Q: What surface of the target does this antibody Fv cover?

A: A largely helical face of an HPr family phosphocarrier protein from Clostridia incertae sedis, with arginines and polar side chains beside a hydrophobic patch.

Q: The target sequence is: MLKKTIVIRQEEGLSPRVAARLVRHAQSCACRLECAAPGGQISMKSLMGVLSLGLGCGESITLIADGEDEAAAMETMEALLTKEGEE

The starting heavy chain (HC) and light chain (LC) are: VH: DVQLVESGGGLVQPGGSRKLSCAASGFTFSKYAMHWVRQAPEMGLEWVAYIEQGGSEKYYGDTVKGRFTISRDNPKNTLFLQMTSLRSEDTAMYYCARGDDYDDTDIYYFSYWGQGTSVTVSS VL: NIMLTQSPSSLAVSAGERVTMSCKSTQSLYLSQLNKNALAWYQQKPGQSPKLLIYWASTRASGVPDRFTGSGSGTDFTLTINSVQPEDLAVYYCHQGFGLDTFGGGTKLEIK

Co-folded model of the target and the binder:
């Protein structure tokens, strides 16, 4: 199990575009992918869950990855949250 | 006019391999995500694979993950699907589809489809 | 994955009748930031490739007749054909592209 706190660097925060990319990646992973939130854990495989986070640029998200591909899954999740979109 | 033309289908034995092509014209190919969608005889539509505009992000349906590889050659306006370890369940019409983006959300719908190419996996 | 369930699986009506078919999603497709739902409908006539009918749940694609109407929000969506024509004989599929793409199982429309 990996747990990592990531500062969101996407200028748009968790916009529909960023959420769609995160959810698509999470659904492609075999491991469990969740976000720690005040009300409990939210699945990163849930469209409504990710949109509900409402996090902006500069805010932190704590991700939990647990499974055989947890390391690769976490690395890509971090890239999606911190890298500028390609033009 | 936008045109997508699939080719490379045919009869193949179980365990075999086949590479499908989709020739694109009438639009700037490198600006669009591309998809493969298949339809088994008398069945519904099944999404198979996605490739982003630059070719670096790829995703697959659960039934083909690990066996199929999507790729693109942007200079040649061509999309590919490399299929390996083929099974009878892979028998289908294979369509390529252009992913149109909902207002730059990276959420896609399919405004243009090819006529398809048929793959039959039979011993 | 986001599952889409269509109902009915098939129906038969006379030309000129109103037809309604349903698509239900296991997750909401509503994008509150845009006040829109990311759901598409496709028509597939016998022997043909699928054709886009509706995107944004309710926006008709270019060239689609006004008798086709998409509606619904969140998890529940409806395609309505207000006065069915003989050429509307097809299977209709809903589709979402939020996350890994999925299609509904289809609704087959027959004209008596």
């Amino acid at each position: 199990m990996l747990k990592k706190t990531i500062v969101i660097r996407q200028e748009e925060g968790l916009s529909p575009r960023v959420a769609a990319r995160l959810v698509r990646h999470a659904q492609s992973c075999a491991c469990r992918l969740e976000c720690a939130a005040p009300g409990g854990q939210i699945s990163m495989k849930s469209l409504m869950g990710v949109l509900s986070l409402g996090l902006g640029c500069g805010e932190s998200i704590t991700l939990i990855a647990d499974g055989e591909d947890e390391a690769a899954a976490m690395e890509t999740m971090e890239a999606l949250l911190t890298k500028e979109g390609e033009e | 006019d936008v045109q997508l033309v699939e080719s490379g289908g045919g009869l193949v034995q179980p365990g075999g391999s086949r590479k499908l092509s989709c020739a694109a014209s009438g639009f700037t190919f490198s600006k669009y995500a591309m998809h493969w969608v298949r339809q088994a005889p008398e069945m519904g539509l099944e999404w198979v694979a996605y490739i982003e505009q630059g070719g670096s992000e790829k995703y697959y349906g659960d039934t083909v993950k690990g066996r199929f590889t999507i790729s693109r050659d942007n200079p040649k306006n061509t999309l590919f699907l490399q299929m390996t370890s083929l099974r009878s369940e892979d028998t289908a019409m294979y369509y390529c589809a252009r992913g149109d983006d909902y207002d730059d959300t990276d959420i896609y719908y399919f405004s243009y489809w090819g006529q398809g190419t048929s793959v039959t996996v039979s011993s | 994955n986001i599952m889409l369930t269509q109902s009915p699986s098939s129906l038969a009506v006379s030309a000129g009748e109103r037809v309604t078919m349903s698509c239900k999603s296991t997750q909401s497709l509503y994008l509150s930031q845009l006040n829109k739902n990311a759901l598409a409908w496709y028509q597939q006539k016998p022997g043909q490739s699928p054709k886009l009918l509706i995107y944004w749940a309710s926006t008709r694609a270019s060239g689609v007749p006004d008798r086709f109407t998409g509606s619904g929000s969140g998890t529940d969506f409806t395609l309505t054909i207000n006065s069915v024509q003989p050429e509307d004989l097809a299977v209709y599929y809903c589709h979402q592209g939020f996350g890994l793409d999925t299609f509904g199982g289809g609704t087959k429309l027959e004209i008596k």

How should I read the results?

A: The structures and the direction of every shift in binding come from computation, with no measurement to confirm them. Numbering is sequential along each chain, and residues without HC or LC belong to the target.

Q: The first step is HC Ile107Val, in CDR-H3, where the isoleucine rests against Ala20. What happens?

A: Predicted affinity is about the same, so the starting design stays. Valine only grazes Ala20 and Arg24, suggesting that the missing methyl group contributes little here.

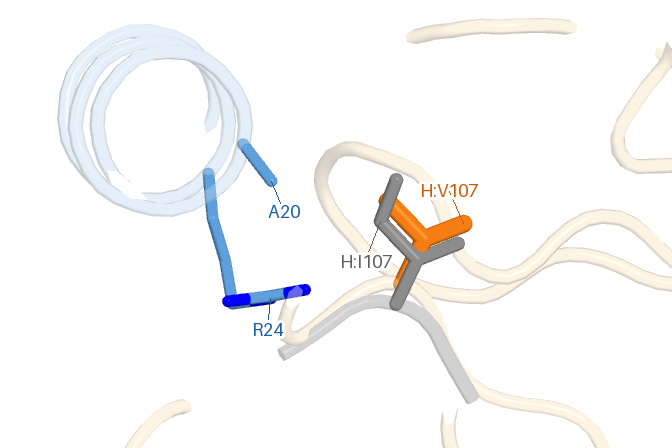
HC Ile107Val near Ala20 and Arg24, with the old side chain gray, the new one orange and target residues blue. Only one of the repeated predictions is pictured each time, with dashes for its possible hydrogen bonds; the text counts only contacts that most of the models share.

Q: What about HC Ile107Phe with LC Phe98Met? The latter replaces a CDR-L3 ring touching Ala19, Ala20, Leu47 and Leu51.

A: The pair comes out far behind in the prediction and is dropped. No reliable pose emerges, and this step cannot separate the two changes.

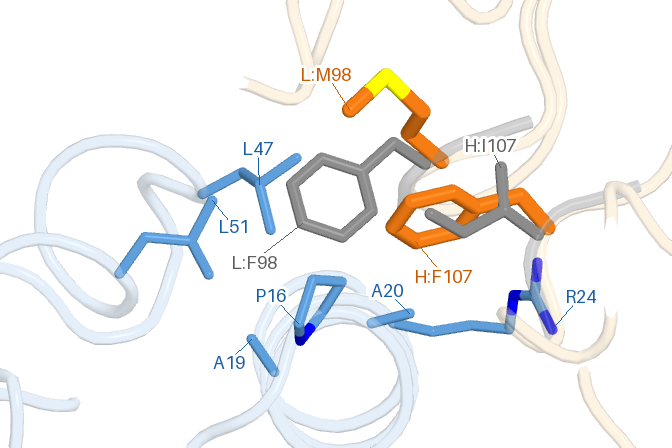
HC Ile107Phe and LC Phe98Met with Ala19, Ala20, Leu47 and Leu51.

Q: HC Tyr50 lies against Arg24. HC Asp106 touches Arg17, forms a salt bridge with Arg21 and makes a backbone hydrogen bond to Arg24. How do HC Tyr50Arg and HC Asp106Thr fare together?

A: The predicted effect is negative, and neither is kept. The binding geometry is uncertain, but adding positive charge and removing an acid plausibly suits these arginines poorly.

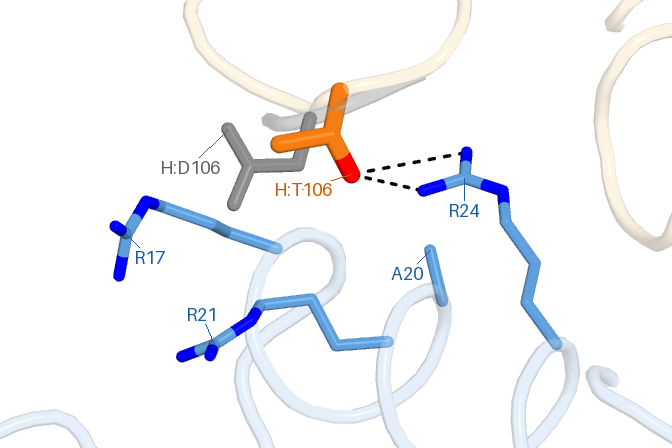
HC Asp106Thr with Arg17, Ala20, Arg21 and Arg24.

Q: And HC Tyr50Arg alone, in CDR-H2?

A: Predicted affinity is lower than the starting design's, so it is discarded. The arginine cannot be placed with confidence; it may repel Arg24, where tyrosine offers an aromatic surface.

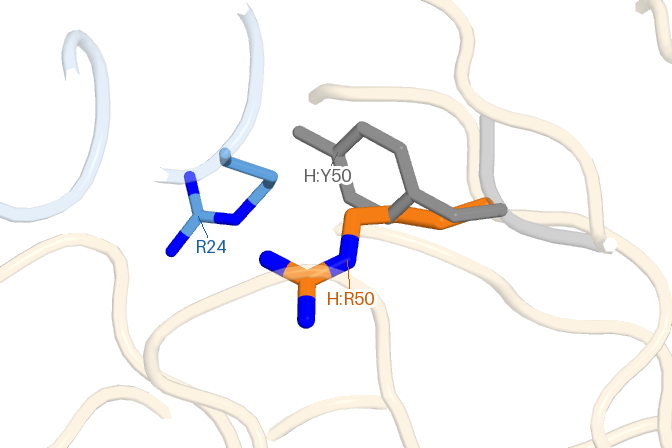
HC Tyr50Arg beside Arg24.

Q: Next come HC Glu52Gln and LC Ser28Gly. The CDR-H2 glutamate has no consistent target contact, while the CDR-L1 serine touches Met48. What is the result?

A: The modelled interface improves, making this the best design so far, and both changes carry forward. The glutamine also lacks a steady partner, the glycine only brushes Met48, and LC Phe98 loses contact with Ala20. These contacts do not explain the gain, and neither change can take sole credit.

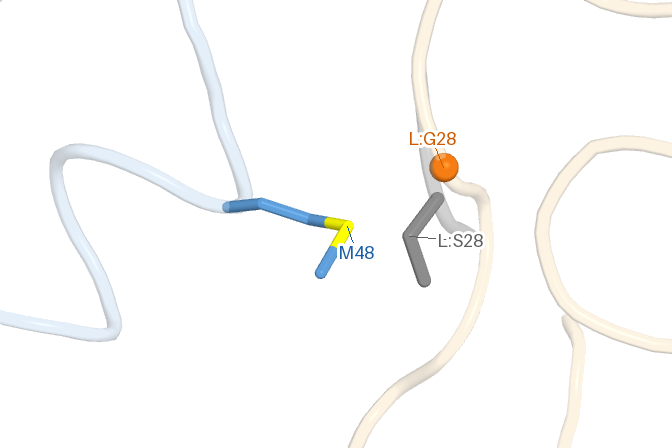
LC Ser28Gly beside Met48.

Q: LC Gly99, in CDR-L3, lightly touches Val23, Arg24 and Gln27. What does LC Gly99Glu do?

A: Predicted affinity is much lower, so glycine stays. The model settles on no dependable pose. There may simply be no room for a side chain, even an acid near Arg24.

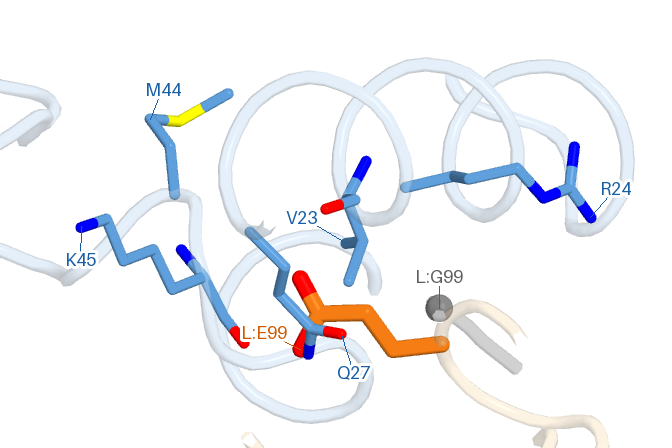
LC Gly99Glu laid onto the earlier design's pose, near Val23, Arg24 and Gln27.

Q: In CDR-H2, HC Glu57 forms a salt bridge with Arg21, and HC Tyr59 lies across Arg24, His25 and Ser28. What follows from HC Glu57Tyr with HC Tyr59Ser?

A: The predicted effect is strongly negative, and both are dropped. New contacts are uncertain. Losing the charge pair, the ring's packing or both could be responsible.

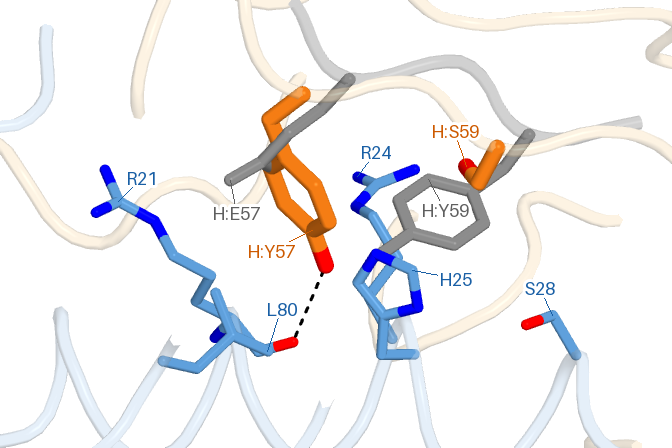
HC Glu57Tyr and HC Tyr59Ser with Arg21, Arg24, His25 and Ser28.

Q: Suppose only that tyrosine changes, with HC Tyr59Asp?

A: It comes out far behind in the prediction and is set aside. There is no trustworthy pose, but a short acid seems a poor substitute for the broad ring, despite the nearby arginine.

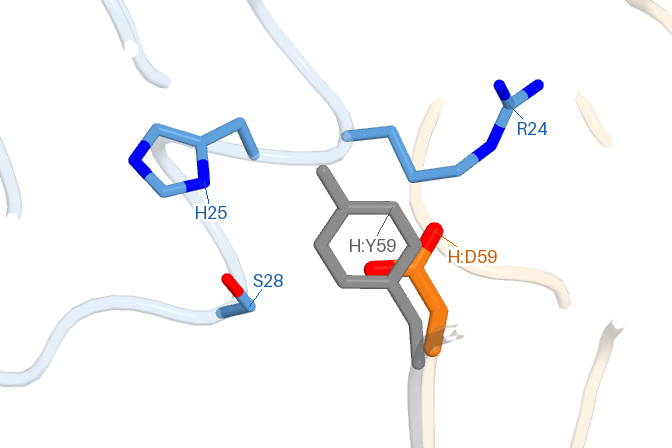
HC Tyr59Asp laid onto the earlier design's pose, near Arg24, His25 and Ser28.

Q: And the neutral HC Tyr59Asn?

A: The modelled interface deteriorates, so tyrosine remains. Asparagine only skims the ring's former partners, and HC Tyr50 loses its packing against Arg24. HC Glu57 gains packing and a hydrogen bond with His25, apparently too little to compensate.

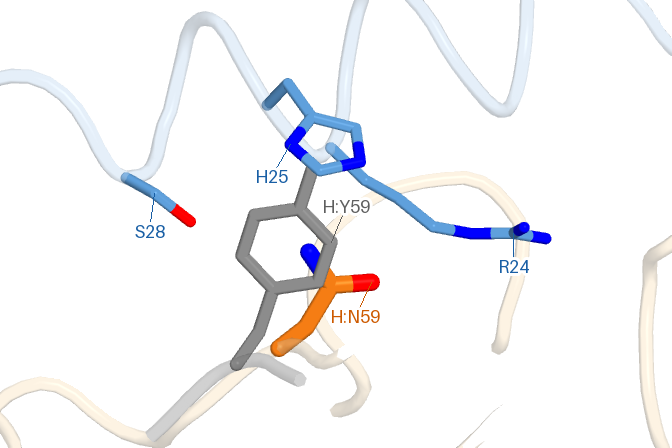
HC Tyr59Asn with Arg24, His25 and Ser28.

Q: In the best design so far, HC Asp106 in CDR-H3 forms salt bridges with both Arg17 and Arg21. What about HC Asp106Glu?

A: Predicted affinity is higher, and the change is kept. The packing, salt bridges and backbone hydrogen bond to Arg24 all persist, so no new contact explains the gain. Perhaps the extra methylene lets the acid reach the arginines with less strain.

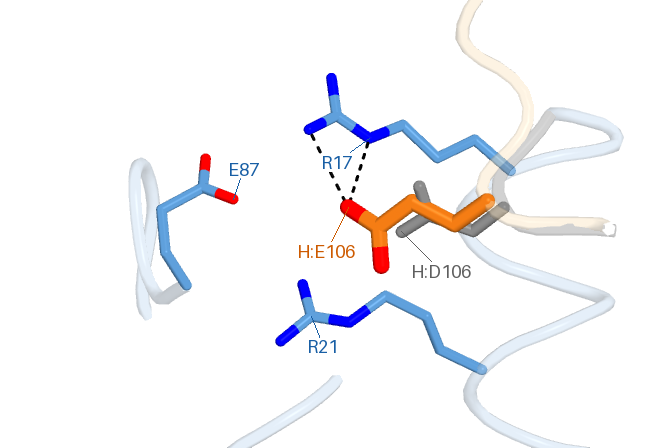
HC Asp106Glu with Arg17, Arg21 and Glu87.

Q: LC Leu100, in CDR-L3, sits against Arg24, Gln27 and Ser28, with a backbone hydrogen bond to Gln27. How does LC Leu100Phe do?

A: The modelled interface deteriorates sharply, and leucine stays. The ring has no reliable placement and may be too bulky for this spot.

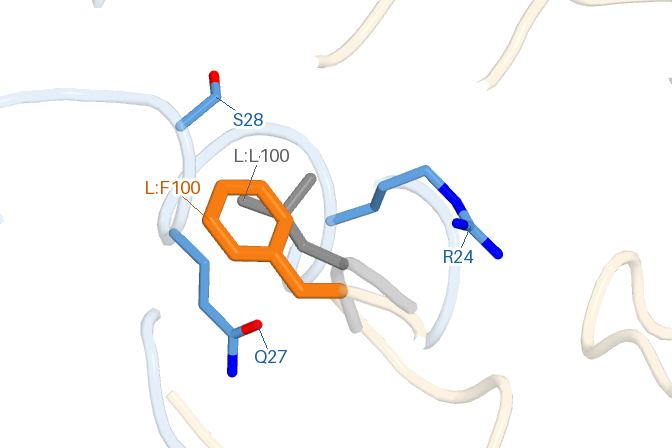
LC Leu100Phe with Arg24, Gln27 and Ser28.

Q: What about LC Leu100Ile there, together with HC Asp104Pro, at a CDR-H3 position that just brushes Arg17?

A: Predicted affinity is far lower, so neither carries forward. The pose is unresolved. Proline might distort its loop, or isoleucine's branching near the backbone might fit poorly, but their effects cannot be separated.

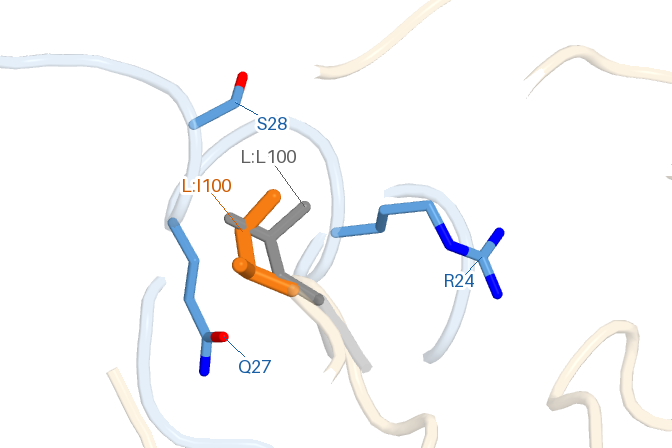
LC Leu100Ile with Arg24, Gln27 and Ser28.

Q: LC Phe98 now rests against Leu47. What does LC Phe98Met do by itself?

A: It comes out far ahead in the prediction and joins the best design so far. Methionine reaches both Leu47 and Met48. HC Ile107 trades Ala20 for Leu47, LC Leu31 also meets Leu47, and HC Glu106 gains a salt bridge with Arg24, while LC Gln33 loses Pro16. A flexible side chain probably helps the loops settle around the hydrophobic patch. The earlier pairing may have suffered from HC Ile107Phe, although it also lacked the changes kept since.

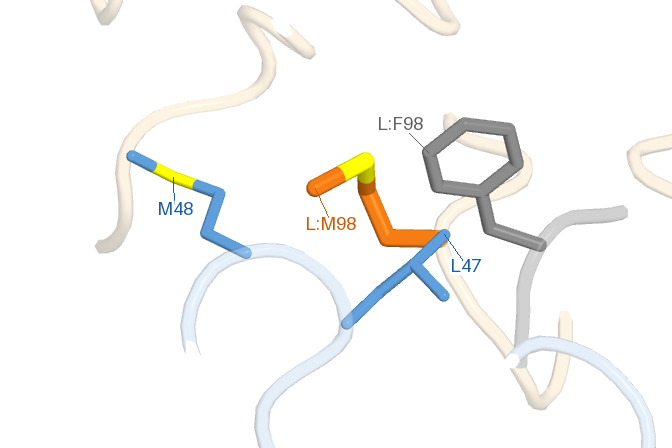
LC Phe98Met with Leu47 and Met48.

Q: HC Thr105, in CDR-H3, touches Pro16. What happens with HC Thr105Met?

A: The predicted effect is large and negative, so threonine stays. Methionine still touches Pro16, but LC Leu31 and LC Met98 both lose Met48. The longer side chain may shift the binder enough to loosen that packing.

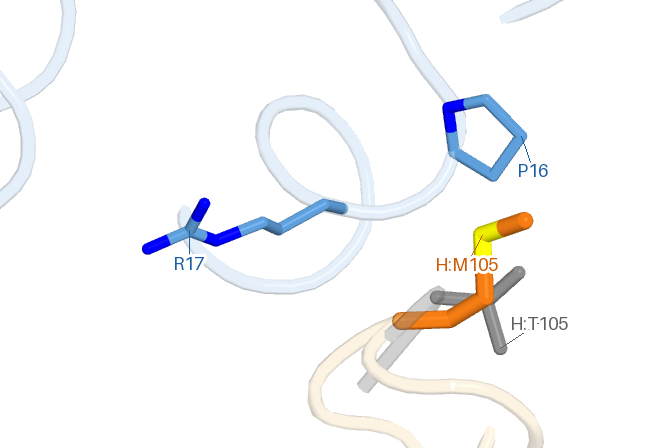
HC Thr105Met with Pro16 and Arg17.

Q: And HC Tyr59Asn with LC Gly99Asn, replacing the ring over Arg24, His25 and Ser28 and the glycine near Val23, Arg24 and Gln27?

A: The pair falls far behind in the prediction and is dropped. No convincing pose is found. HC Tyr59Asn is already unfavorable alone in an earlier design, and crowding at LC position 99 may add to the cost.

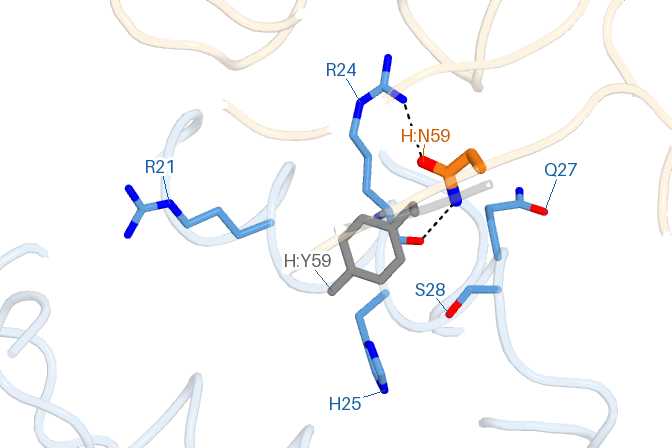
HC Tyr59Asn with Arg21, Arg24, His25, Gln27 and Ser28.

Q: Which design is best overall?

A: The one carrying HC Glu52Gln, HC Asp106Glu, LC Ser28Gly and LC Phe98Met. Its predicted affinity is much higher than the starting design's, and its interface is modelled with confidence.

Its sequence is: VH: DVQLVESGGGLVQPGGSRKLSCAASGFTFSKYAMHWVRQAPEMGLEWVAYIQQGGSEKYYGDTVKGRFTISRDNPKNTLFLQMTSLRSEDTAMYYCARGDDYDDTEIYYFSYWGQGTSVTVSS VL: NIMLTQSPSSLAVSAGERVTMSCKSTQGLYLSQLNKNALAWYQQKPGQSPKLLIYWASTRASGVPDRFTGSGSGTDFTLTINSVQPEDLAVYYCHQGMGLDTFGGGTKLEIK

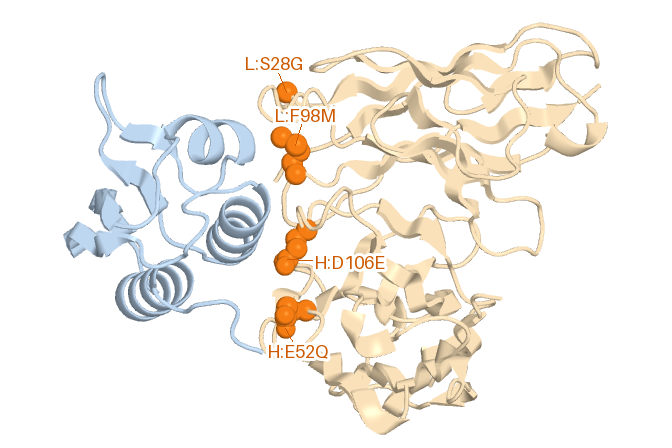
The final complex, with the target pale blue, the binder pale orange and side chains that differ from the start as orange spheres.

Q: What does this target want from a binder?

A: The predictions favor acids facing its arginines: HC Glu57 at Arg21, and glutamate over aspartate at HC position 106, among Arg17, Arg21 and Arg24. They favor aromatic packing from HC Tyr50 and HC Tyr59 around Arg24, with LC Leu100 against Gln27 and Ser28. At Leu47 and Met48 they prefer flexible, hydrophobic LC Met98, supported by LC Leu31 and HC Ile107.

They argue against positive charge at HC position 50, small polar replacements for HC Tyr59, and extra bulk at LC Gly99, LC Leu100 or HC Thr105. Even on this arginine-rich face, an added acid is disfavored where it replaces a packed ring or a closely placed glycine.